User: The target is a nucleotide excision repair endonuclease from Bacillus, possibly just one domain of it.

Target sequence: MSIKIEIPQMIFSFKKGELHNIPHRSGIYIIFGCNDDVLYVGKAKELRGRVKGHFAGTTSLKDVAHNFYEVSGFFCDDETERDIYETYIINILKPKLNIEKAYTYKTSRFDDVFLSEEAKQRSLEKLKRIDESMDQFGL

Starting minibinder: SEFRMRINNMISYLQYLEKELDPEAAREVAKLRKKVEGVYEAGNPAAGKGPLENARAQHKVALGYMSKGERKIMRKFLRKLERAVQ

Co-folded model of the target and the binder:
């Protein structure tokens, strides 16, 4: 039986130019690319500093930072709970940059688990677009 | 011919999908497109049955890189390809 954890709803969502609005709080963050692909999941004792560092190219992710478009997240003050959430979310979403750290959890990377209503709507619109375009190609 | 036109339309759709999907899925769809090109080269439905089996095998691999919603769309694609080869 797979463990199911209720993931807190995302309480902030900021684009590249808005990172100064990230609170000085502890929590979990999810970095997205311009096509709503999930690029990186992390935890931080200080969210603003950690996320700004990633986007600015001053961390170990510097070579791919140009792909970072948006970040969402939620607060989590407890260090152990941050570890649990980070581990769980990495294994559910299988972010592109965490794949070398991914665990052998047997869930599809592409299961319909959305961490915000905006991300869900973007995914649904993409699916609708690619499904409808079959007719446009004469399929 | 009508057969080649239908298969070419399907190849064009896969090229479009390669631009819309995440890189890992797009890579496997590119491999699928190569198998479907084999169906195109066969030139008619009867000759296309062998190449179709190659496409089926790669389609199954590609599904493993896709979300639940994407897999539904790709199964729809395979059914249309199978109908074209009948």

Advisor: All structures and effects on binding here come from prediction, so they are presumably sensible estimates, but none is measured.

User: What does S12Y/D22Y do to the binder?

Advisor: It performs about the same in silico, so the starting design stays. Binder position 12, in helix 1, rests against target F137 as either serine or tyrosine. Loop residue D22 only grazes target D37 and K126, whereas Y22 meets target I11 in a shifted pose, with no evident benefit.

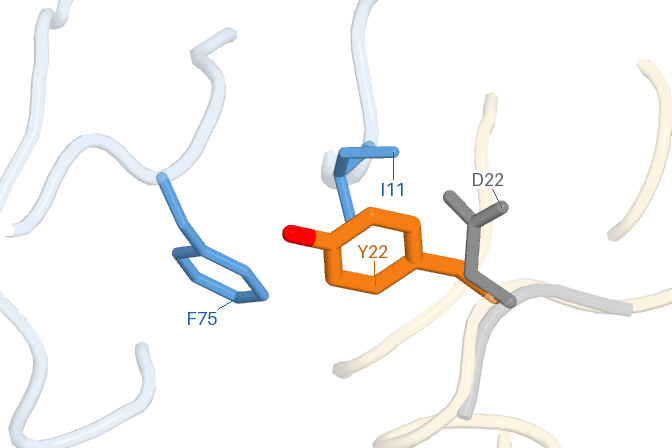
D22Y near target I11 and F75, with the old binder overlaid on the new pose; old side chains are gray, new ones orange and target residues blue. Dashes in these pictures mark polar contacts in a single prediction; the text follows the consensus of the predictions, so the two can differ.

User: What about N9D/I73V?

Advisor: This mutant is predicted to stabilize the complex greatly and becomes the best design so far. In helix 1, N9 lies against target F137, while D9 only brushes F137 and L139. In helix 4, the smaller V73 keeps target I130 and D131 but gives up L127.

Elsewhere, binder R6 gains a hydrogen bond to the target's G138 backbone and contact with L139. Binder D22 forms a salt bridge with target K126, which loses its backbone hydrogen bond with binder E20. The gain may come from this resettling, but neither change can be credited alone.

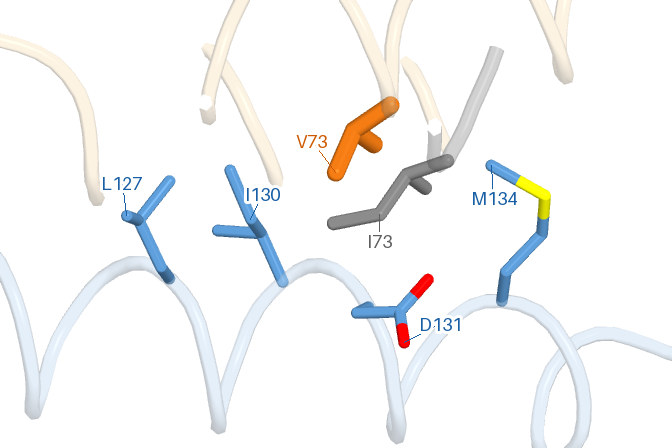
I73V beside target L127, I130, D131 and M134.

User: With those two carried forward, how does E24Y/F77Y fare?

Advisor: It badly underperforms in silico, and no reliable pose emerges. Binder E24, in helix 2, forms a salt bridge with target R109 that tyrosine cannot make. Binder F77, in helix 4, sits against target L139, where an added hydroxyl may be unwelcome.

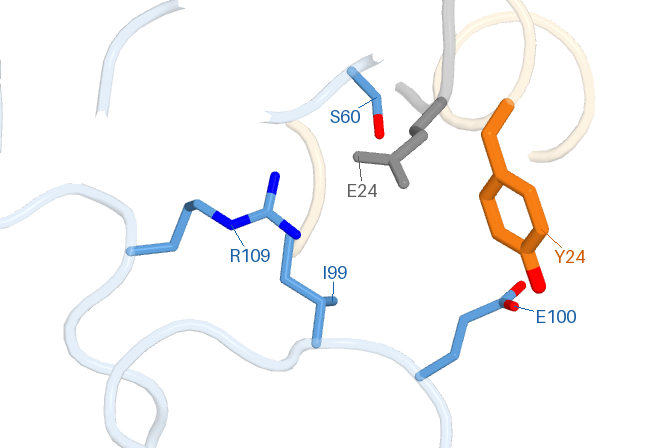
E24Y overlaid on the earlier pose, near target S60, I99, E100 and R109.

User: And D22N/Y65W?

Advisor: The pair is predicted to diminish binding sharply. Neutral N22 loses the salt bridge to target K126, only skimming it and F110, though it also removes a like-charge pairing with target D63. In helix 3, W65 still contacts target I99 and E100 but lacks the tyrosine's hydrogen bond to E100. Binder R27 loses its salt bridge to E100 too, so lost polar links are a plausible cause.

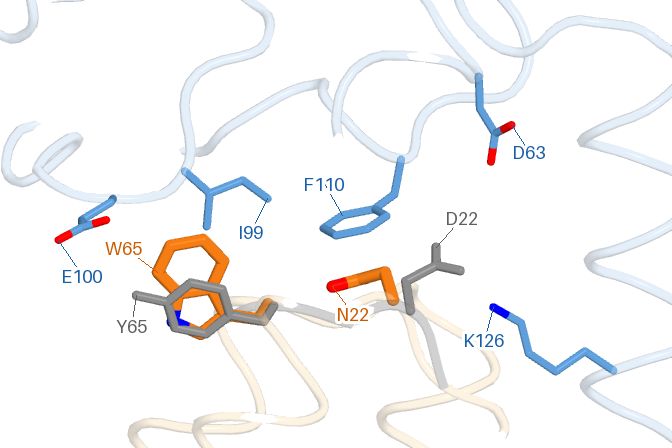
Y65W and D22N with target D63, I99, E100, F110 and K126.

User: What happens with E20Q/V73A?

Advisor: Strong destabilization of the complex is predicted, with the binder's placement uncertain. Binder E20, in helix 1, pairs with target R129 and leans on I130; glutamine keeps the shape but drops the charge. Alanine may be too small to cover target I130 and D131 as V73 does.

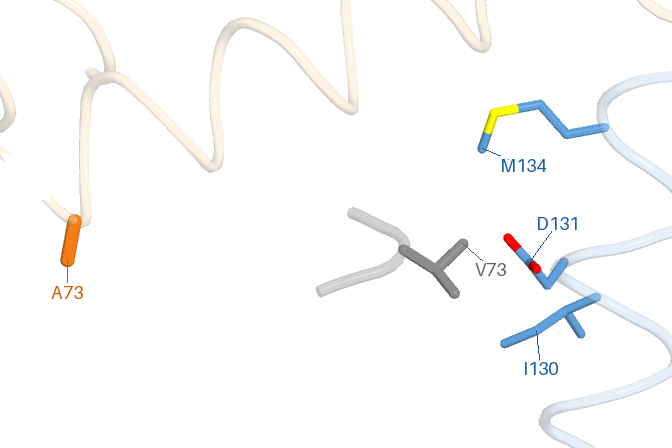
V73A superposed on the earlier pose, beside target I130, D131 and M134.

User: How about R6W/K76Y?

Advisor: This mutant falls far short in silico and yields no dependable pose. Binder R6 hydrogen-bonds to the target's G138 backbone and touches L139, while K76, in helix 4, pairs with target D131 and lies along M134. Both combine a flexible stalk with a charged tip, which stiff, neutral rings probably imitate poorly.

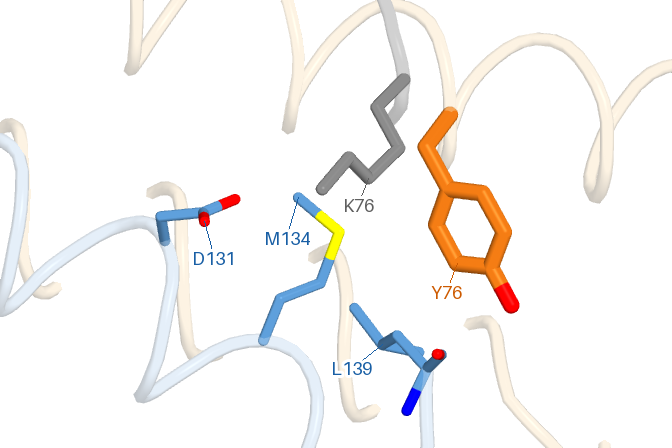
K76Y placed on the earlier pose, with target D131, M134 and L139.

User: What does V61I/Y65F do in helix 3?

Advisor: It is predicted to destabilize the complex severely, leaving the pose unresolved. Binder V61 has no consistent target contact. F65 keeps the ring that meets target I99 and E100 but lacks the hydroxyl for hydrogen bonding to E100. That loss may matter, though the bulkier I61 could also disturb the binder itself.

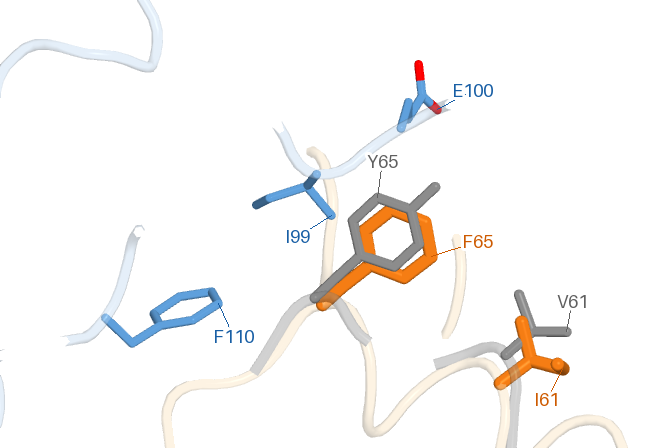
Y65F and V61I overlaid on the earlier pose, near target I99, E100 and F110.

User: And G64P/R71N?

Advisor: Predicted binding diminishes greatly, and the binder cannot be placed reliably. Binder G64 only grazes target I99 and F110, and R71, in helix 4, sits near the like-charged target K106, so lost contacts explain little. Proline lacks a backbone NH and may distort helix 3.

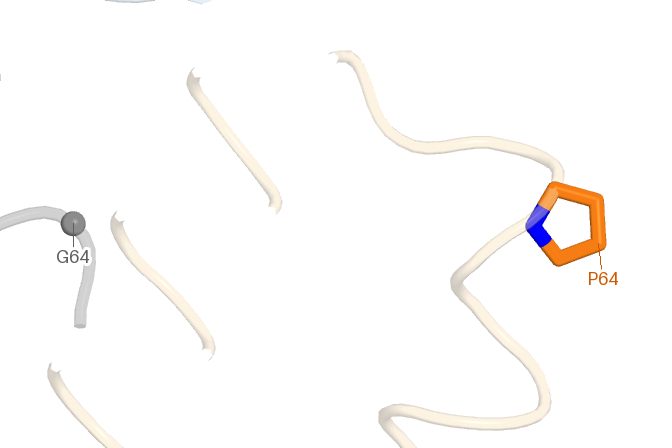
G64P on the earlier pose, with no target residue near enough to draw.

User: How does R6L/Y16R compare?

Advisor: It underperforms by a wide margin in silico, without a credible pose. Leucine's side chain cannot replace binder R6's hydrogen bond to target G138. Binder Y16, in helix 1, covers target I130, S133 and F137 and hydrogen-bonds to S133. Arginine probably suits this largely nonpolar patch poorly and brings positive charge near target R129.

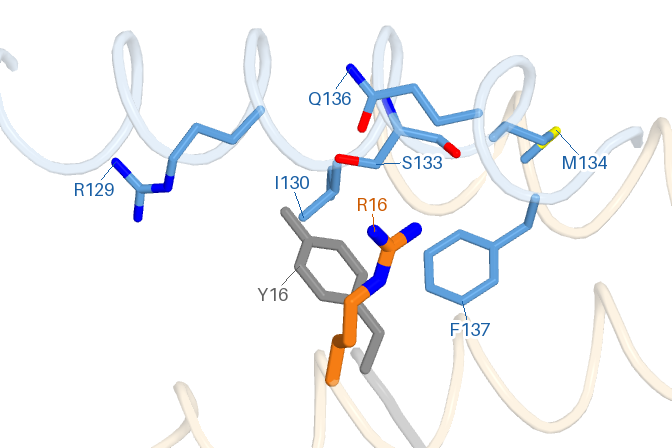
Y16R superposed on the earlier pose, among target R129, I130, S133, M134, Q136 and F137.

User: What about S12T/Y13F?

Advisor: These changes are predicted to destabilize the complex heavily, and no clear pose results. Binder Y13, in helix 1, nestles among target S133, M134, F137 and L139 and hydrogen-bonds to the I130 backbone. Removing its hydroxyl plausibly removes an anchor, although threonine's extra methyl beside target F137 could contribute.

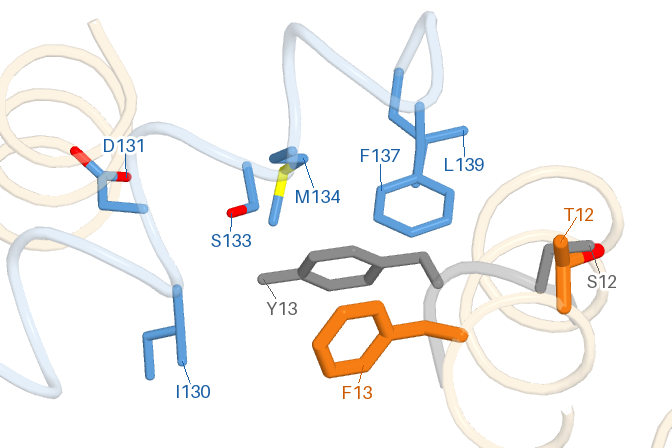
Y13F and S12T on the earlier pose, with target I130, D131, S133, M134, F137 and L139.

User: What comes of D9H/E20Y?

Advisor: A large drop in binding is predicted, with no trustworthy pose. Binder D9 hardly meets target F137 and L139, so its contacts say little. Tyrosine at 20, like glutamine, gives up the salt bridge to target R129, which suggests that the charge matters.

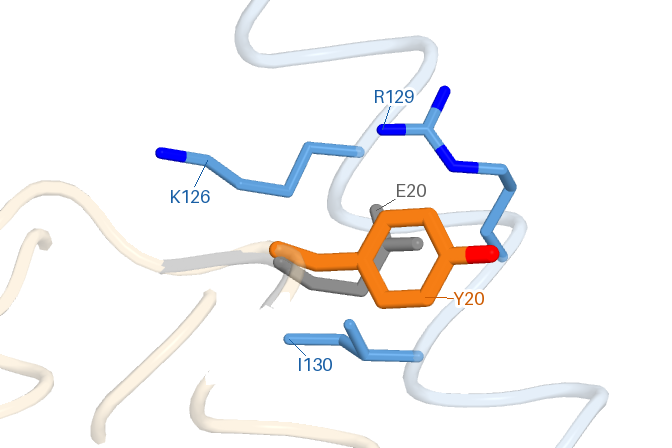
E20Y overlaid on the earlier pose, near target K126, R129 and I130.

User: And D22Y/R71H?

Advisor: The mutant does far worse in silico, and its docking is uncertain. Histidine should ease binder R71's repulsion with target K106, but Y22 forfeits the salt bridge to target K126. The starting design lacks that bridge, which may be why it tolerates D22Y alongside S12Y.

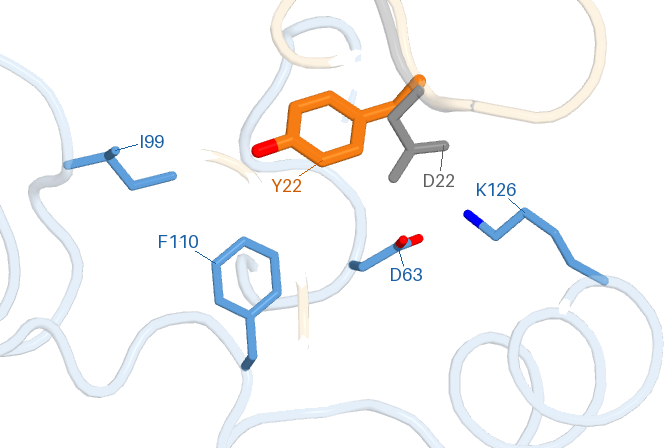
D22Y placed on the earlier pose, with target D63, I99, F110 and K126.

User: What does E24K/K80A do?

Advisor: It is predicted to diminish binding. The charge reversal at binder position 24 ends the salt bridge to target R109, leaving faint contact with E100. In helix 4, K80 lies against target M134 and L139 and hydrogen-bonds to the L139 backbone, whereas A80 scarcely reaches L139.

Binder V73 picks up target M134, but that apparently cannot offset these losses, along with binder R6's contact with target L139 and binder R27's bridge to target E100.

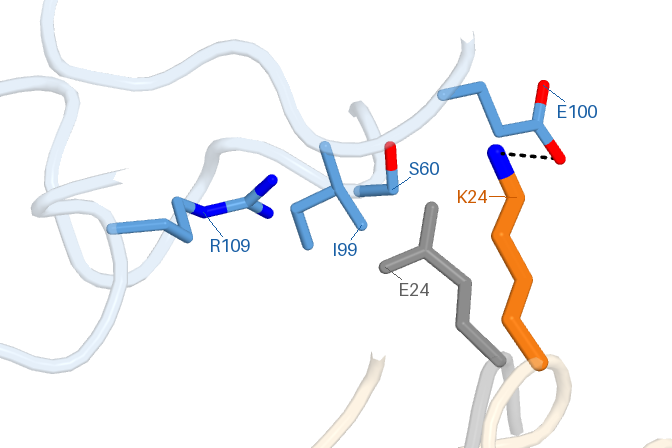
E24K near target S60, I99, E100 and R109.

User: How about S12A/R71N?

Advisor: This mutant is predicted to destabilize the complex greatly, and no convincing pose is found. Binder S12 merely rests on target F137, and R71 faces a like charge, so the contacts do not explain it. All three mutants replacing R71 fare poorly, but each carries a second change.

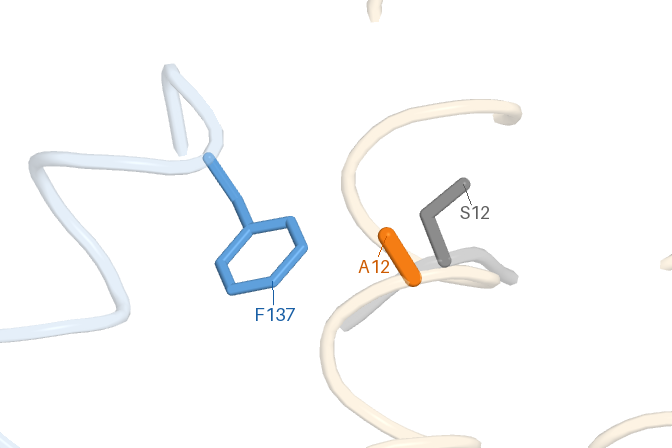
S12A superposed on the earlier pose, beside target F137.

User: What happens with E24F/S67Y?

Advisor: It outperforms in silico and becomes the best design so far. Binder F24 trades the salt bridge with target R109 for packing against I99 and E100. In the loop before helix 4, S67 touches only target F110, while Y67 reaches D112 and L115 as well. Binder Y65 shifts its packing from target E100 to F110, and binder E70 loses contact with target L127.

Broader aromatic coverage probably helps, though the two changes cannot be separated. Since F24 does without the R109 bridge, its loss alone may not explain E24Y/F77Y or E24K/K80A.

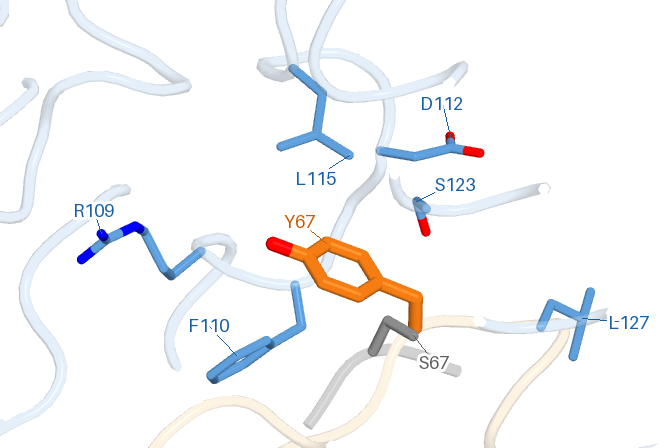
S67Y with target R109, F110, D112, L115, S123 and L127.

User: With those added, how does E20H/E70W fare?

Advisor: Binding is predicted to diminish steeply, and the pose is no longer well defined. Binder E20 pairs with target R129, and E70, in helix 4, with target K126. Replacing both acids removes two salt bridges from this basic stretch, a likely cause.

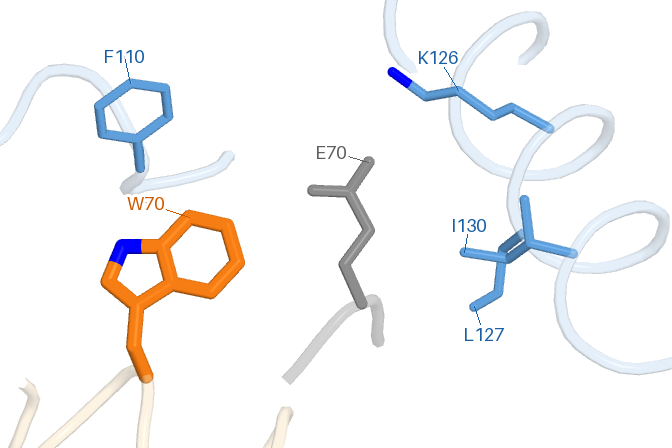
E70W overlaid on the earlier pose, near target F110, K126, L127 and I130.

User: And F24K/V73I?

Advisor: It underperforms severely in silico, with no secure placement. Lysine replaces the binder ring lying on target I99 and E100 and puts positive charge near target R109. I73 restores a larger side chain against target I130 and D131. Both reverse or replace changes from improved mutants, so the blame cannot be divided.

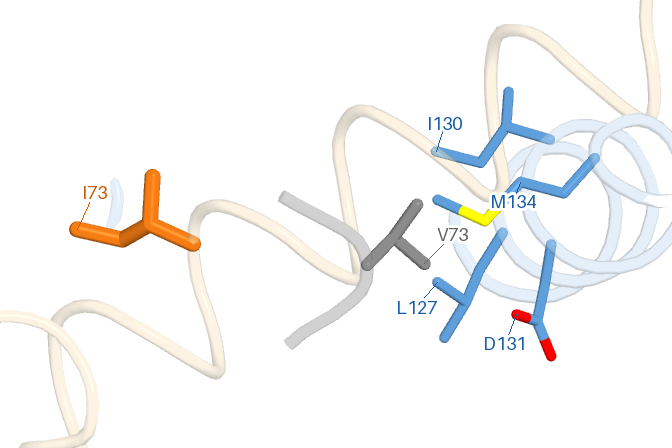
V73I on the earlier pose, beside target L127, I130, D131 and M134.

User: Which design is best overall, and what does this target want?

Advisor: The best carries N9D/E24F/S67Y/I73V. It far outperforms the start in silico, and its interface is predicted with confidence.

Final sequence: SEFRMRINDMISYLQYLEKELDPFAAREVAKLRKKVEGVYEAGNPAAGKGPLENARAQHKVALGYMYKGERKVMRKFLRKLERAVQ

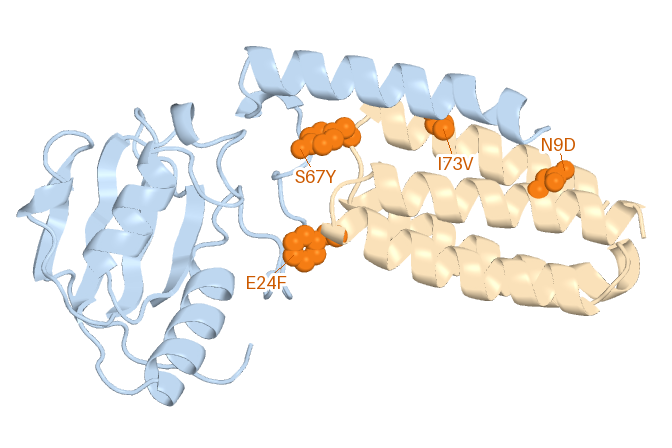
The final complex, with the target pale blue, the binder pale orange and side chains that differ from the start as orange spheres.

The predictions favor nonpolar coverage of target I130, M134, F137 and L139 by binder M10, Y13, Y16, L17, V73 and F77, with the tyrosines also supplying hydrogen bonds. They favor a second, aromatic patch, with binder F24, Y65 and Y67 spanning target I99, E100, F110 and L115.

Around these, they favor matched charges: acids at binder 20, 22 and 70 for target R129 and K126, lysine at binder 76 for target D131, and binder R6 and K80 reaching the backbone of the target's last two residues.

They disfavor neutralizing those residues, removing the hydroxyl of binder Y13, or placing lysine at 24, proline at 64, or alanine or isoleucine at 73. Every mutant pairs two changes, so each single-position preference remains an inference.